Client: What chemical problem does this site pose for a binder?

Consultant: The target is a DNA-binding MarR family transcriptional regulator from Actinoplanes. The site mixes positively charged arginines with threonines and nonpolar side chains, so a binder has to cover greasy surface without leaving buried polar groups unpaired. All structures and binding effects discussed here are computed, and none is measured.

Client: Here is the target: MSSGANPLALEKQVGYALSLASRAVVAVYRPLLTAVGLTHAQYLVMLALWQHGPMSVRRLGRLLQHDSGTLSPLLQRLEALGFVRRDRDPADQRGVTVTVTAEGYVLRSRVESIPSAVQDRLGMPVEEIEHLHAVLGDVVAVARSAASEETPR

And here is the starting minibinder: SSEVESILSELSRSPDPDSREAAEKIRAARRAGGGGSREYKFAIREAVDEAIFNRSDDAEAFSELYRLADQ

In silico complex, binder last:
């Protein structure tokens, strides 16, 4: 029996490698975010809102790849912290808009250095990080296309 | 409380290694700052947010820890 050419070896699985890389990178963010009282999931929500302005929970879900049911408890915790406000349209009770509060915009200046601090801690040249980002974007596009193909008989 | 410890004990035996790690971080935060500390409450909030975001089977258990800590 040979293990040297095993296509089922765990360390050769791209999906596993992506999972490990995601957890490892988030671990680098974590102490920096703890210092400002944010979880990584909350940080991603705030990034989306700071960049795009107020938006529906449905649109936020598309940006973050989560449905409204998954996001609702996380948004409730952000609202309890005072960083966002959720408003229902009186004319459309299914529509919920998320808006950054004044305190949420104050938070933005407190996290301005986090992206560069993470980059410094990773110790990767900026061009390598940019290339990695481009490759990951291509992987997402290809994987989404493959997942939407009709299943063969 | 006995409810909190029961949930943490169950999470420490979870088949999900991320859940086991989160439970240990919560216990470590409680040892360091006590059960009412900011560190303890943050560790629980982080665990529940990550469990939900990653679609963990343990998300409900972490949500219960969050509810108990918020009292």

Round 1 makes F42I and I52F in the binder. What do the original residues touch, and what happens?

Consultant: Both sit on helix 3, with F42 against the target's T34, G37, L38 and T39, and I52 against its T70 and P73. The pair brings a large predicted loss, with no reliable binding arrangement. Either shape change could spoil the fit.

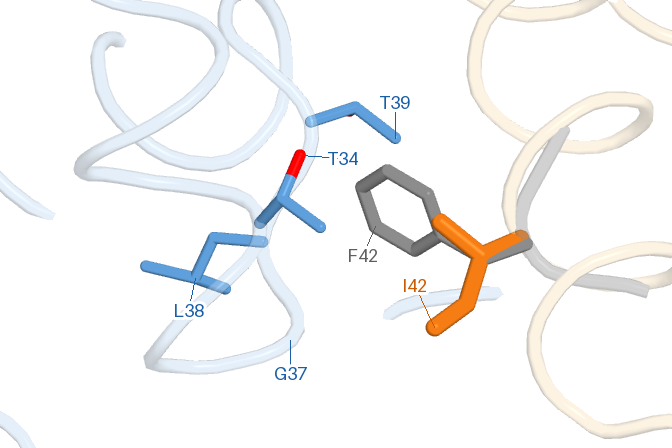
F42I overlaid on the earlier pose near target T34, G37, L38 and T39, with the old side chain gray, the new one orange and target residues blue. Only one of the repeated predictions is pictured each time, with dashes for its possible hydrogen bonds; the discussion ignores those that don't recur across predictions.

Client: Round 2 tries F42Y alone, against that same patch.

Consultant: It is predicted to impair binding severely, and the model cannot place the binder with confidence. Tyrosine adds only a hydroxyl, so this spot probably lacks room or a partner for it.

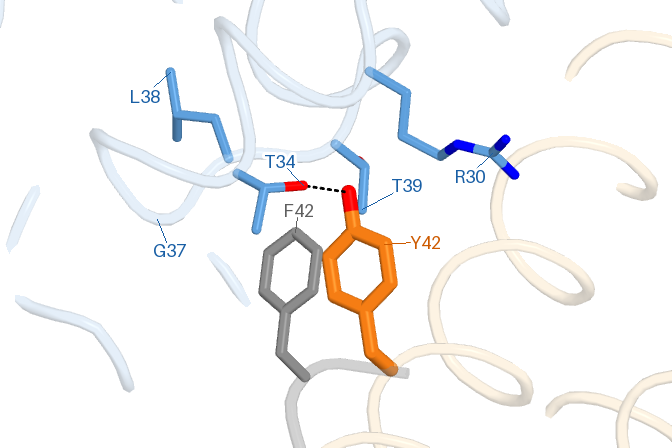
F42Y with target T34, G37, L38 and T39.

Client: Round 3 combines D18A, E46K, E50S and F53Y.

Consultant: D18, on helix 2, forms a salt bridge with the target's R23, while E46 and E50, on helix 3, pair with its R30. Nearby, F53 nestles among target A41, L44, H66 and L74. The set is expected to hurt badly, and no dependable complex emerges. Removing the acids and putting a hydroxyl in a largely nonpolar pocket are both plausible causes.

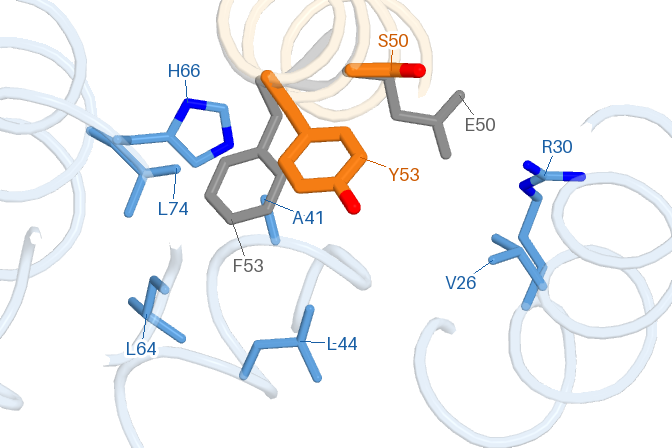
F53Y and E50S overlaid on the earlier pose near target R30, A41, L44 and L74.

Client: Round 4 is R45T. This helix 3 arginine hydrogen-bonds to the backbone of target G37 and lies against its R77 and L81.

Consultant: That gives a large predicted gain and becomes the best design so far. T45 only grazes the target's T39, Q42 and R77, so the benefit probably comes from removing a bulky positive charge beside target R77.

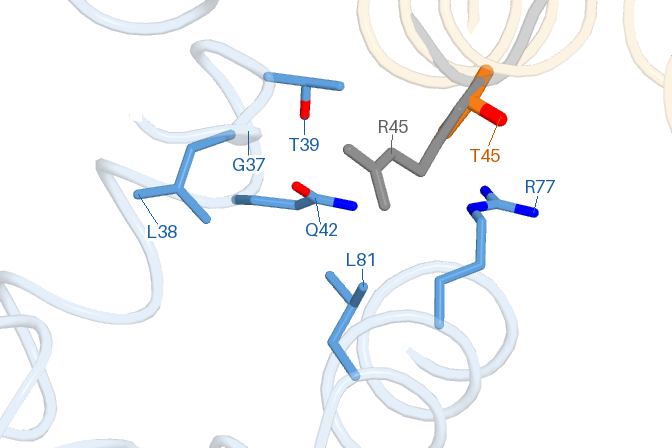
R45T with target G37, T39, Q42, R77 and L81.

Client: Keeping T45, round 5 adds D18V and F42M, at the bridge to target R23 and the patch around target T39.

Consultant: These are predicted to impair binding and are dropped. V18 still touches target R23 but cannot pair with its charge, and M42 merely skims the surface that phenylalanine covered. Either could account for the loss.

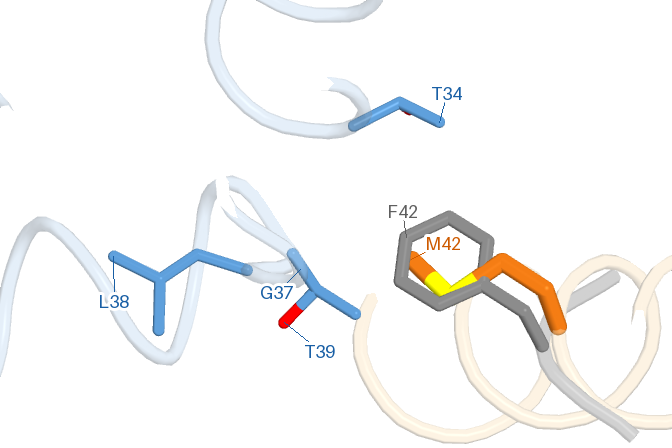
F42M with target T34, G37, L38 and T39.

Client: Round 6 tries V48A and F53W.

Consultant: V48, on helix 3, just brushes target R77. F53 sits among target A41, L44, L64, H66 and L74, with a backbone hydrogen bond to that histidine. The pair is expected to help, and both mutations join T45 in the best design so far. A48 and W53 keep the same partners. The larger ring may fill the pocket better, though the alanine could also contribute.

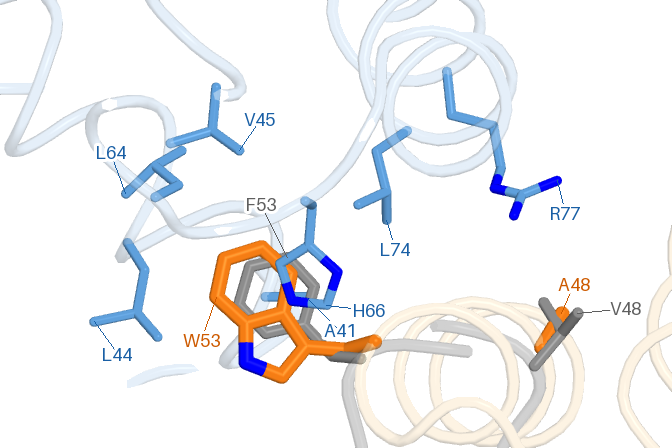
F53W and V48A with target A41, L44, L64, H66, L74 and R77.

Client: Round 7 makes F42R, D49E, W53D and Y66E.

Consultant: Besides the aromatics at 42 and 53, this changes D49 on helix 3, which hydrogen-bonds to target T39 and Q42 and pairs with target R77. The binder's Y66, on helix 4, rests on that arginine too. The predicted loss is large, and the binder shifts. Its R42 has no lasting contact, E49 only packs against target T39, D53 moves toward target V26 and H40, and E66 grazes target P73. Binder E50 also loses its bridge to target R30. New contacts elsewhere apparently cannot make up for swapping the rings for charges.

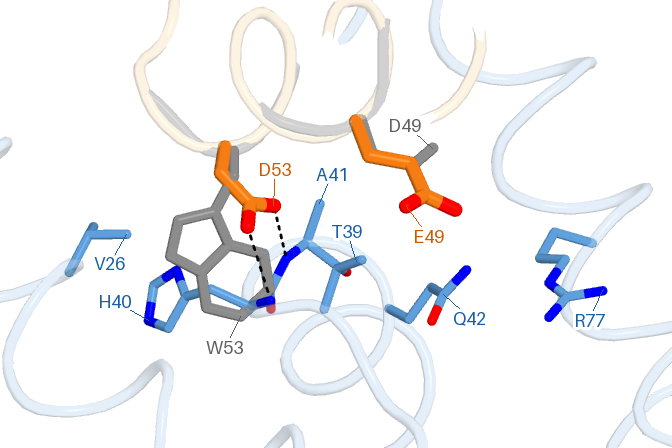
W53D and D49E, with the old binder overlaid on the new pose near target V26, T39, H40 and A41.

Client: Round 8 uses D49E, I52E, W53D and R55D. The first three positions face the target's T39, P73 and leucine-lined pocket, and R55, in a loop, brushes its Q65 and H66.

Consultant: They are expected to hurt greatly, leaving the binder's placement uncertain. Even on an arginine-rich site, acids probably cannot stand in for side chains that cover nonpolar surface.

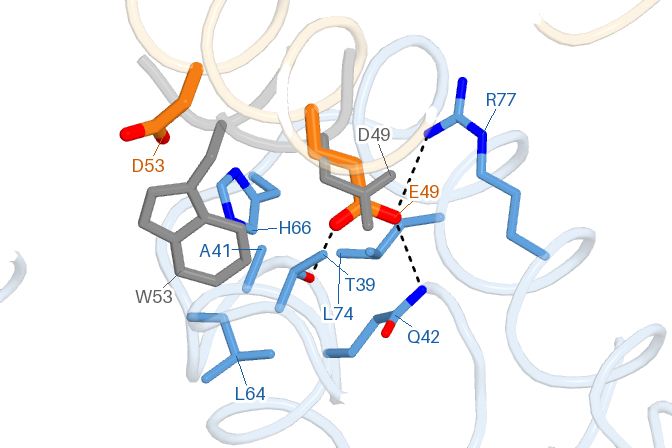
D49E and W53D with target T39, Q42, L64, L74 and R77.

Client: What about D18R, F42Y, D49S and I52Q in round 9?

Consultant: The original acids pair with target R23 and R77, while F42 and I52 cover the patches at target T34 and P73. This is another large predicted loss, with no credible complex. F42Y was enough for that alone, so we learn little about the others.

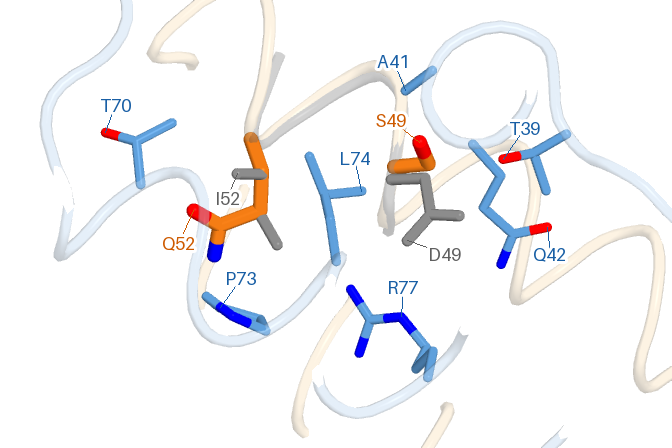
D49S and I52Q overlaid on the earlier pose near target T39, Q42, T70, P73 and R77.

Client: Round 10 brings E46Q, A48E, D49R and E50A. At present E46 and E50 meet target R30, while A48 and D49 face target R77.

Consultant: The combination is predicted to impair binding sharply, and no trustworthy arrangement appears. It neutralizes the acids at target R30 and points an arginine toward target R77, so poor charge matching is a likely cause.

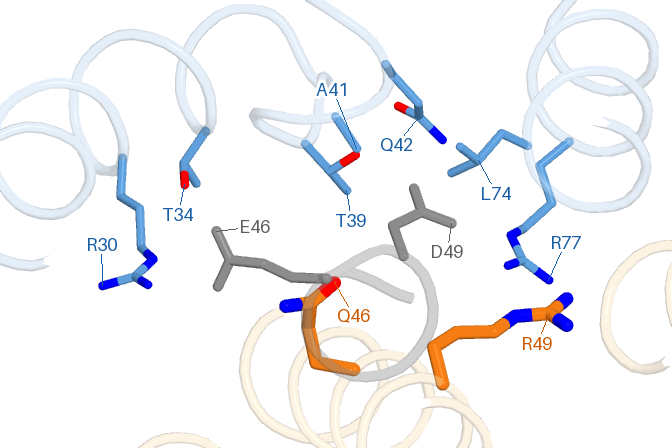
D49R and E46Q overlaid on the earlier pose near target R30, T39, Q42 and R77.

Client: Round 11 is E46H, A48F, E50I and R55A. That changes the acids at target R30 and the light contacts with its R77 and H66.

Consultant: It is expected to hurt badly, again without a convincing placement. The binder's D49 survives, so it is not sufficient here. The missing acids or crowding from F48 may be responsible.

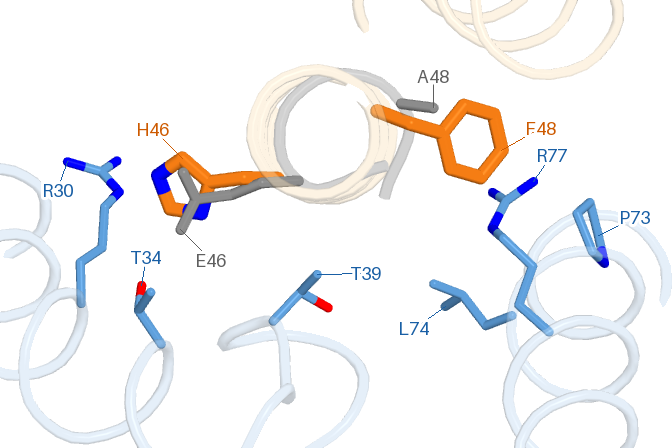
E46H and A48F overlaid on the earlier pose near target R30, T39, P73 and R77.

Client: Round 12 tries E50D and W53F, at the bridge to target R30 and the pocket by target L74.

Consultant: That is a predicted loss, so W53 and E50 stay. D50 keeps the bridge and F53 touches the same residues as tryptophan, so the contacts alone do not explain it. Together with round 6, it suggests that the pocket prefers the larger ring.

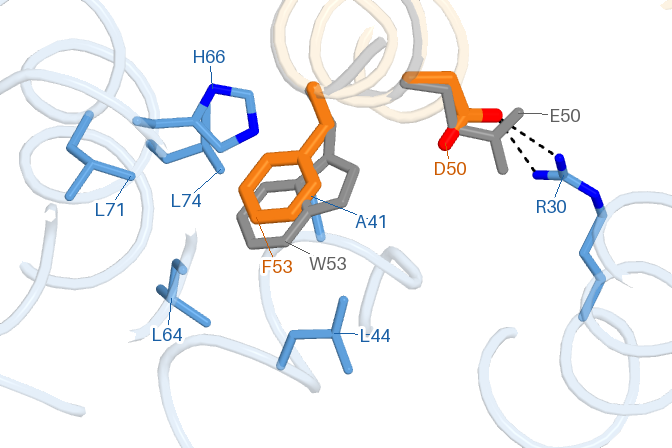
W53F and E50D with target R30, A41, L44, L64, H66 and L74.

Client: Round 13 is R55E alone, where the arginine brushes target Q65 and H66.

Consultant: Predicted binding is essentially unchanged, and the mutation is not kept. E55 only grazes target H66, suggesting that this loop position is too peripheral here for its charge to matter much.

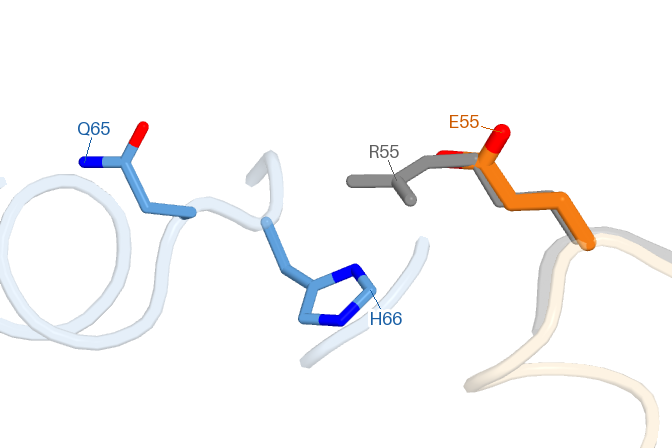
R55E with target Q65 and H66.

Client: Round 14 makes D49L and W53L. D49 bonds with target T39, Q42 and R77, and W53 occupies the neighboring pocket.

Consultant: The predicted loss is large, with no well-defined complex. Leucine cannot make the aspartate's polar bonds, and it may be too small to replace tryptophan. The two effects cannot be separated.

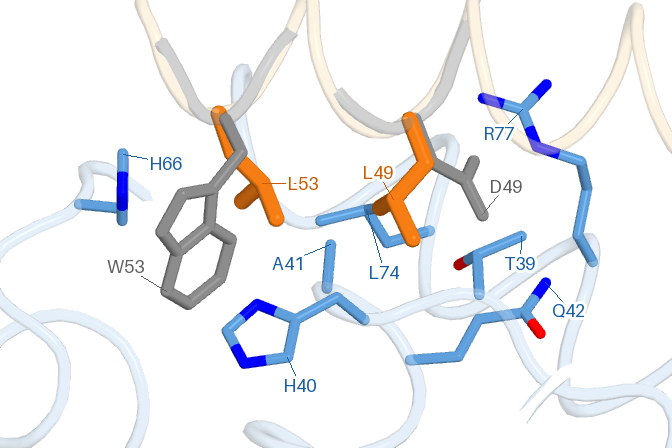
W53L and D49L overlaid on the earlier pose near target T39, Q42, L74 and R77.

Client: Round 15 combines A48I, D49T, E50D and Y66H. Binder A48, D49 and Y66 all meet target R77, and E50 pairs with target R30.

Consultant: They are predicted to impair binding heavily, and where the binder sits is unclear. Reworking the surroundings of target R77, including the loss of its acidic partner, seems the likeliest reason.

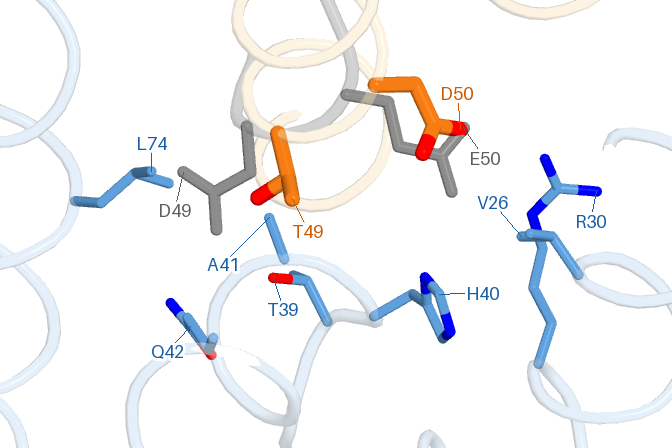
D49T and E50D overlaid on the earlier pose near target R30, T39, Q42 and L74.

Client: Round 16 has K25Q, F42E, W53N and Y66E.

Consultant: K25, on helix 2, puts a positive charge near target R30, and the three aromatics lie against target T39, L74 and R77, respectively. The set is expected to hurt severely, and no reliable complex forms in the model. Any relief of repulsion is probably swamped by losing the rings.

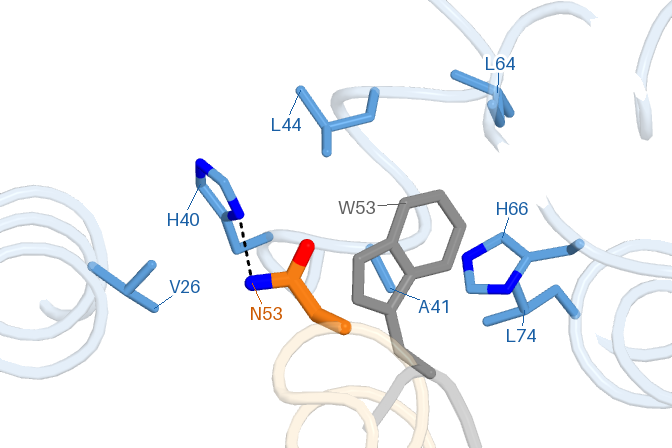
W53N with target A41, L44, L64, H66 and L74.

Client: Round 17 tries F42Y, D49R, E50A and R55I, changing contacts with the target's T34, R77, R30 and H66, respectively.

Consultant: It gives a large predicted loss and no secure placement. F42Y could explain that by itself, although giving up the salt bridges probably adds to it.

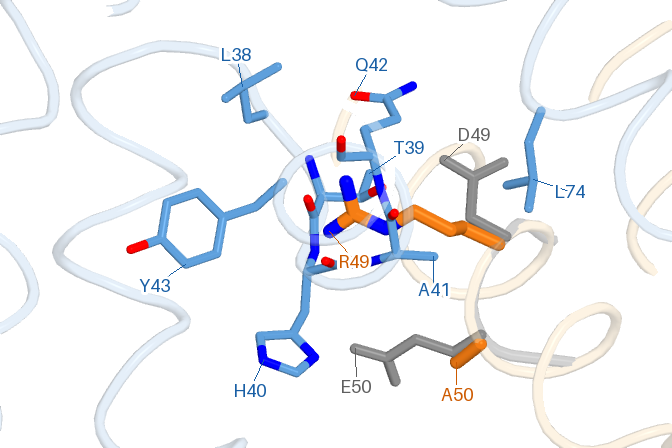
D49R and E50A overlaid on the earlier pose near target T39, A41, Q42 and L74.

Client: Round 18 makes E50D, I52V, R55E and S63N.

Consultant: E50 pairs with target R30, I52 covers target T70 and P73, and R55 brushes target Q65 and H66. S63, on helix 4, has no lasting contact. These are predicted to improve binding, and all are kept. D50 and V52 retain their partners, E55 now hydrogen-bonds to target H66, and N63 hydrogen-bonds to target R77. The new bonds may explain the gain, but no single mutation can be credited, and R55E alone made no real difference.

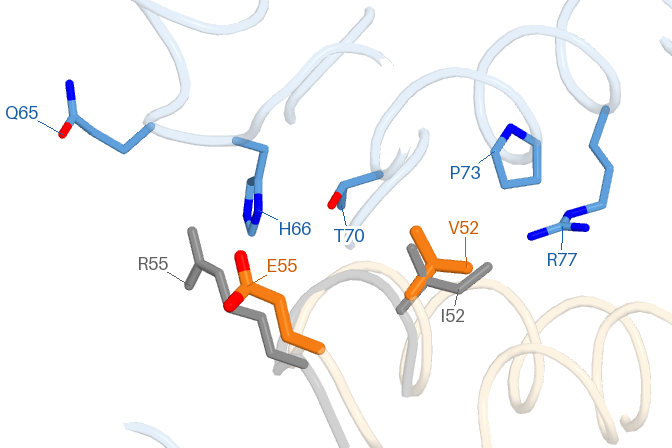
I52V and R55E with target Q65, H66, T70 and P73.

Client: Which design comes out best overall?

Consultant: The one from round 18, which carries R45T, V48A, E50D, I52V, F53W, R55E and S63N. It has a confidently modelled interface and a large predicted gain over the start.

Its sequence is: SSEVESILSELSRSPDPDSREAAEKIRAARRAGGGGSREYKFAITEAADDAVWNESDDAEAFNELYRLADQ

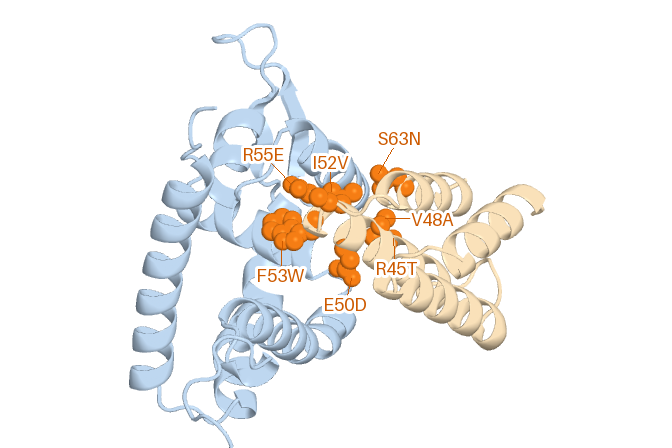
The final complex, with the target pale blue, the binder pale orange and side chains that differ from the start as orange spheres.

Client: So what does this target want from a binder?

Consultant: The predictions favor an interface carried by helix 3. They favor phenylalanine at binder position 42 against the target's T34 and its G37 to T39 loop, a branched nonpolar residue at 52 over target T70 and P73, and tryptophan at 53 in the leucine-lined pocket. Acids at 46 and 50 meet target R30, and aspartate at 49 links target T39, Q42 and R77. Smaller residues suit 45 and perhaps 48. Binder E55 at target H66, and binder N63 and Y66 at target R77, complete the rim.

The clearest things to avoid are tyrosine at 42 and arginine at 45. The predictions also disfavor polar residues at 53 and removing the acids at 46, 49 and 50, though that evidence comes from combined mutations.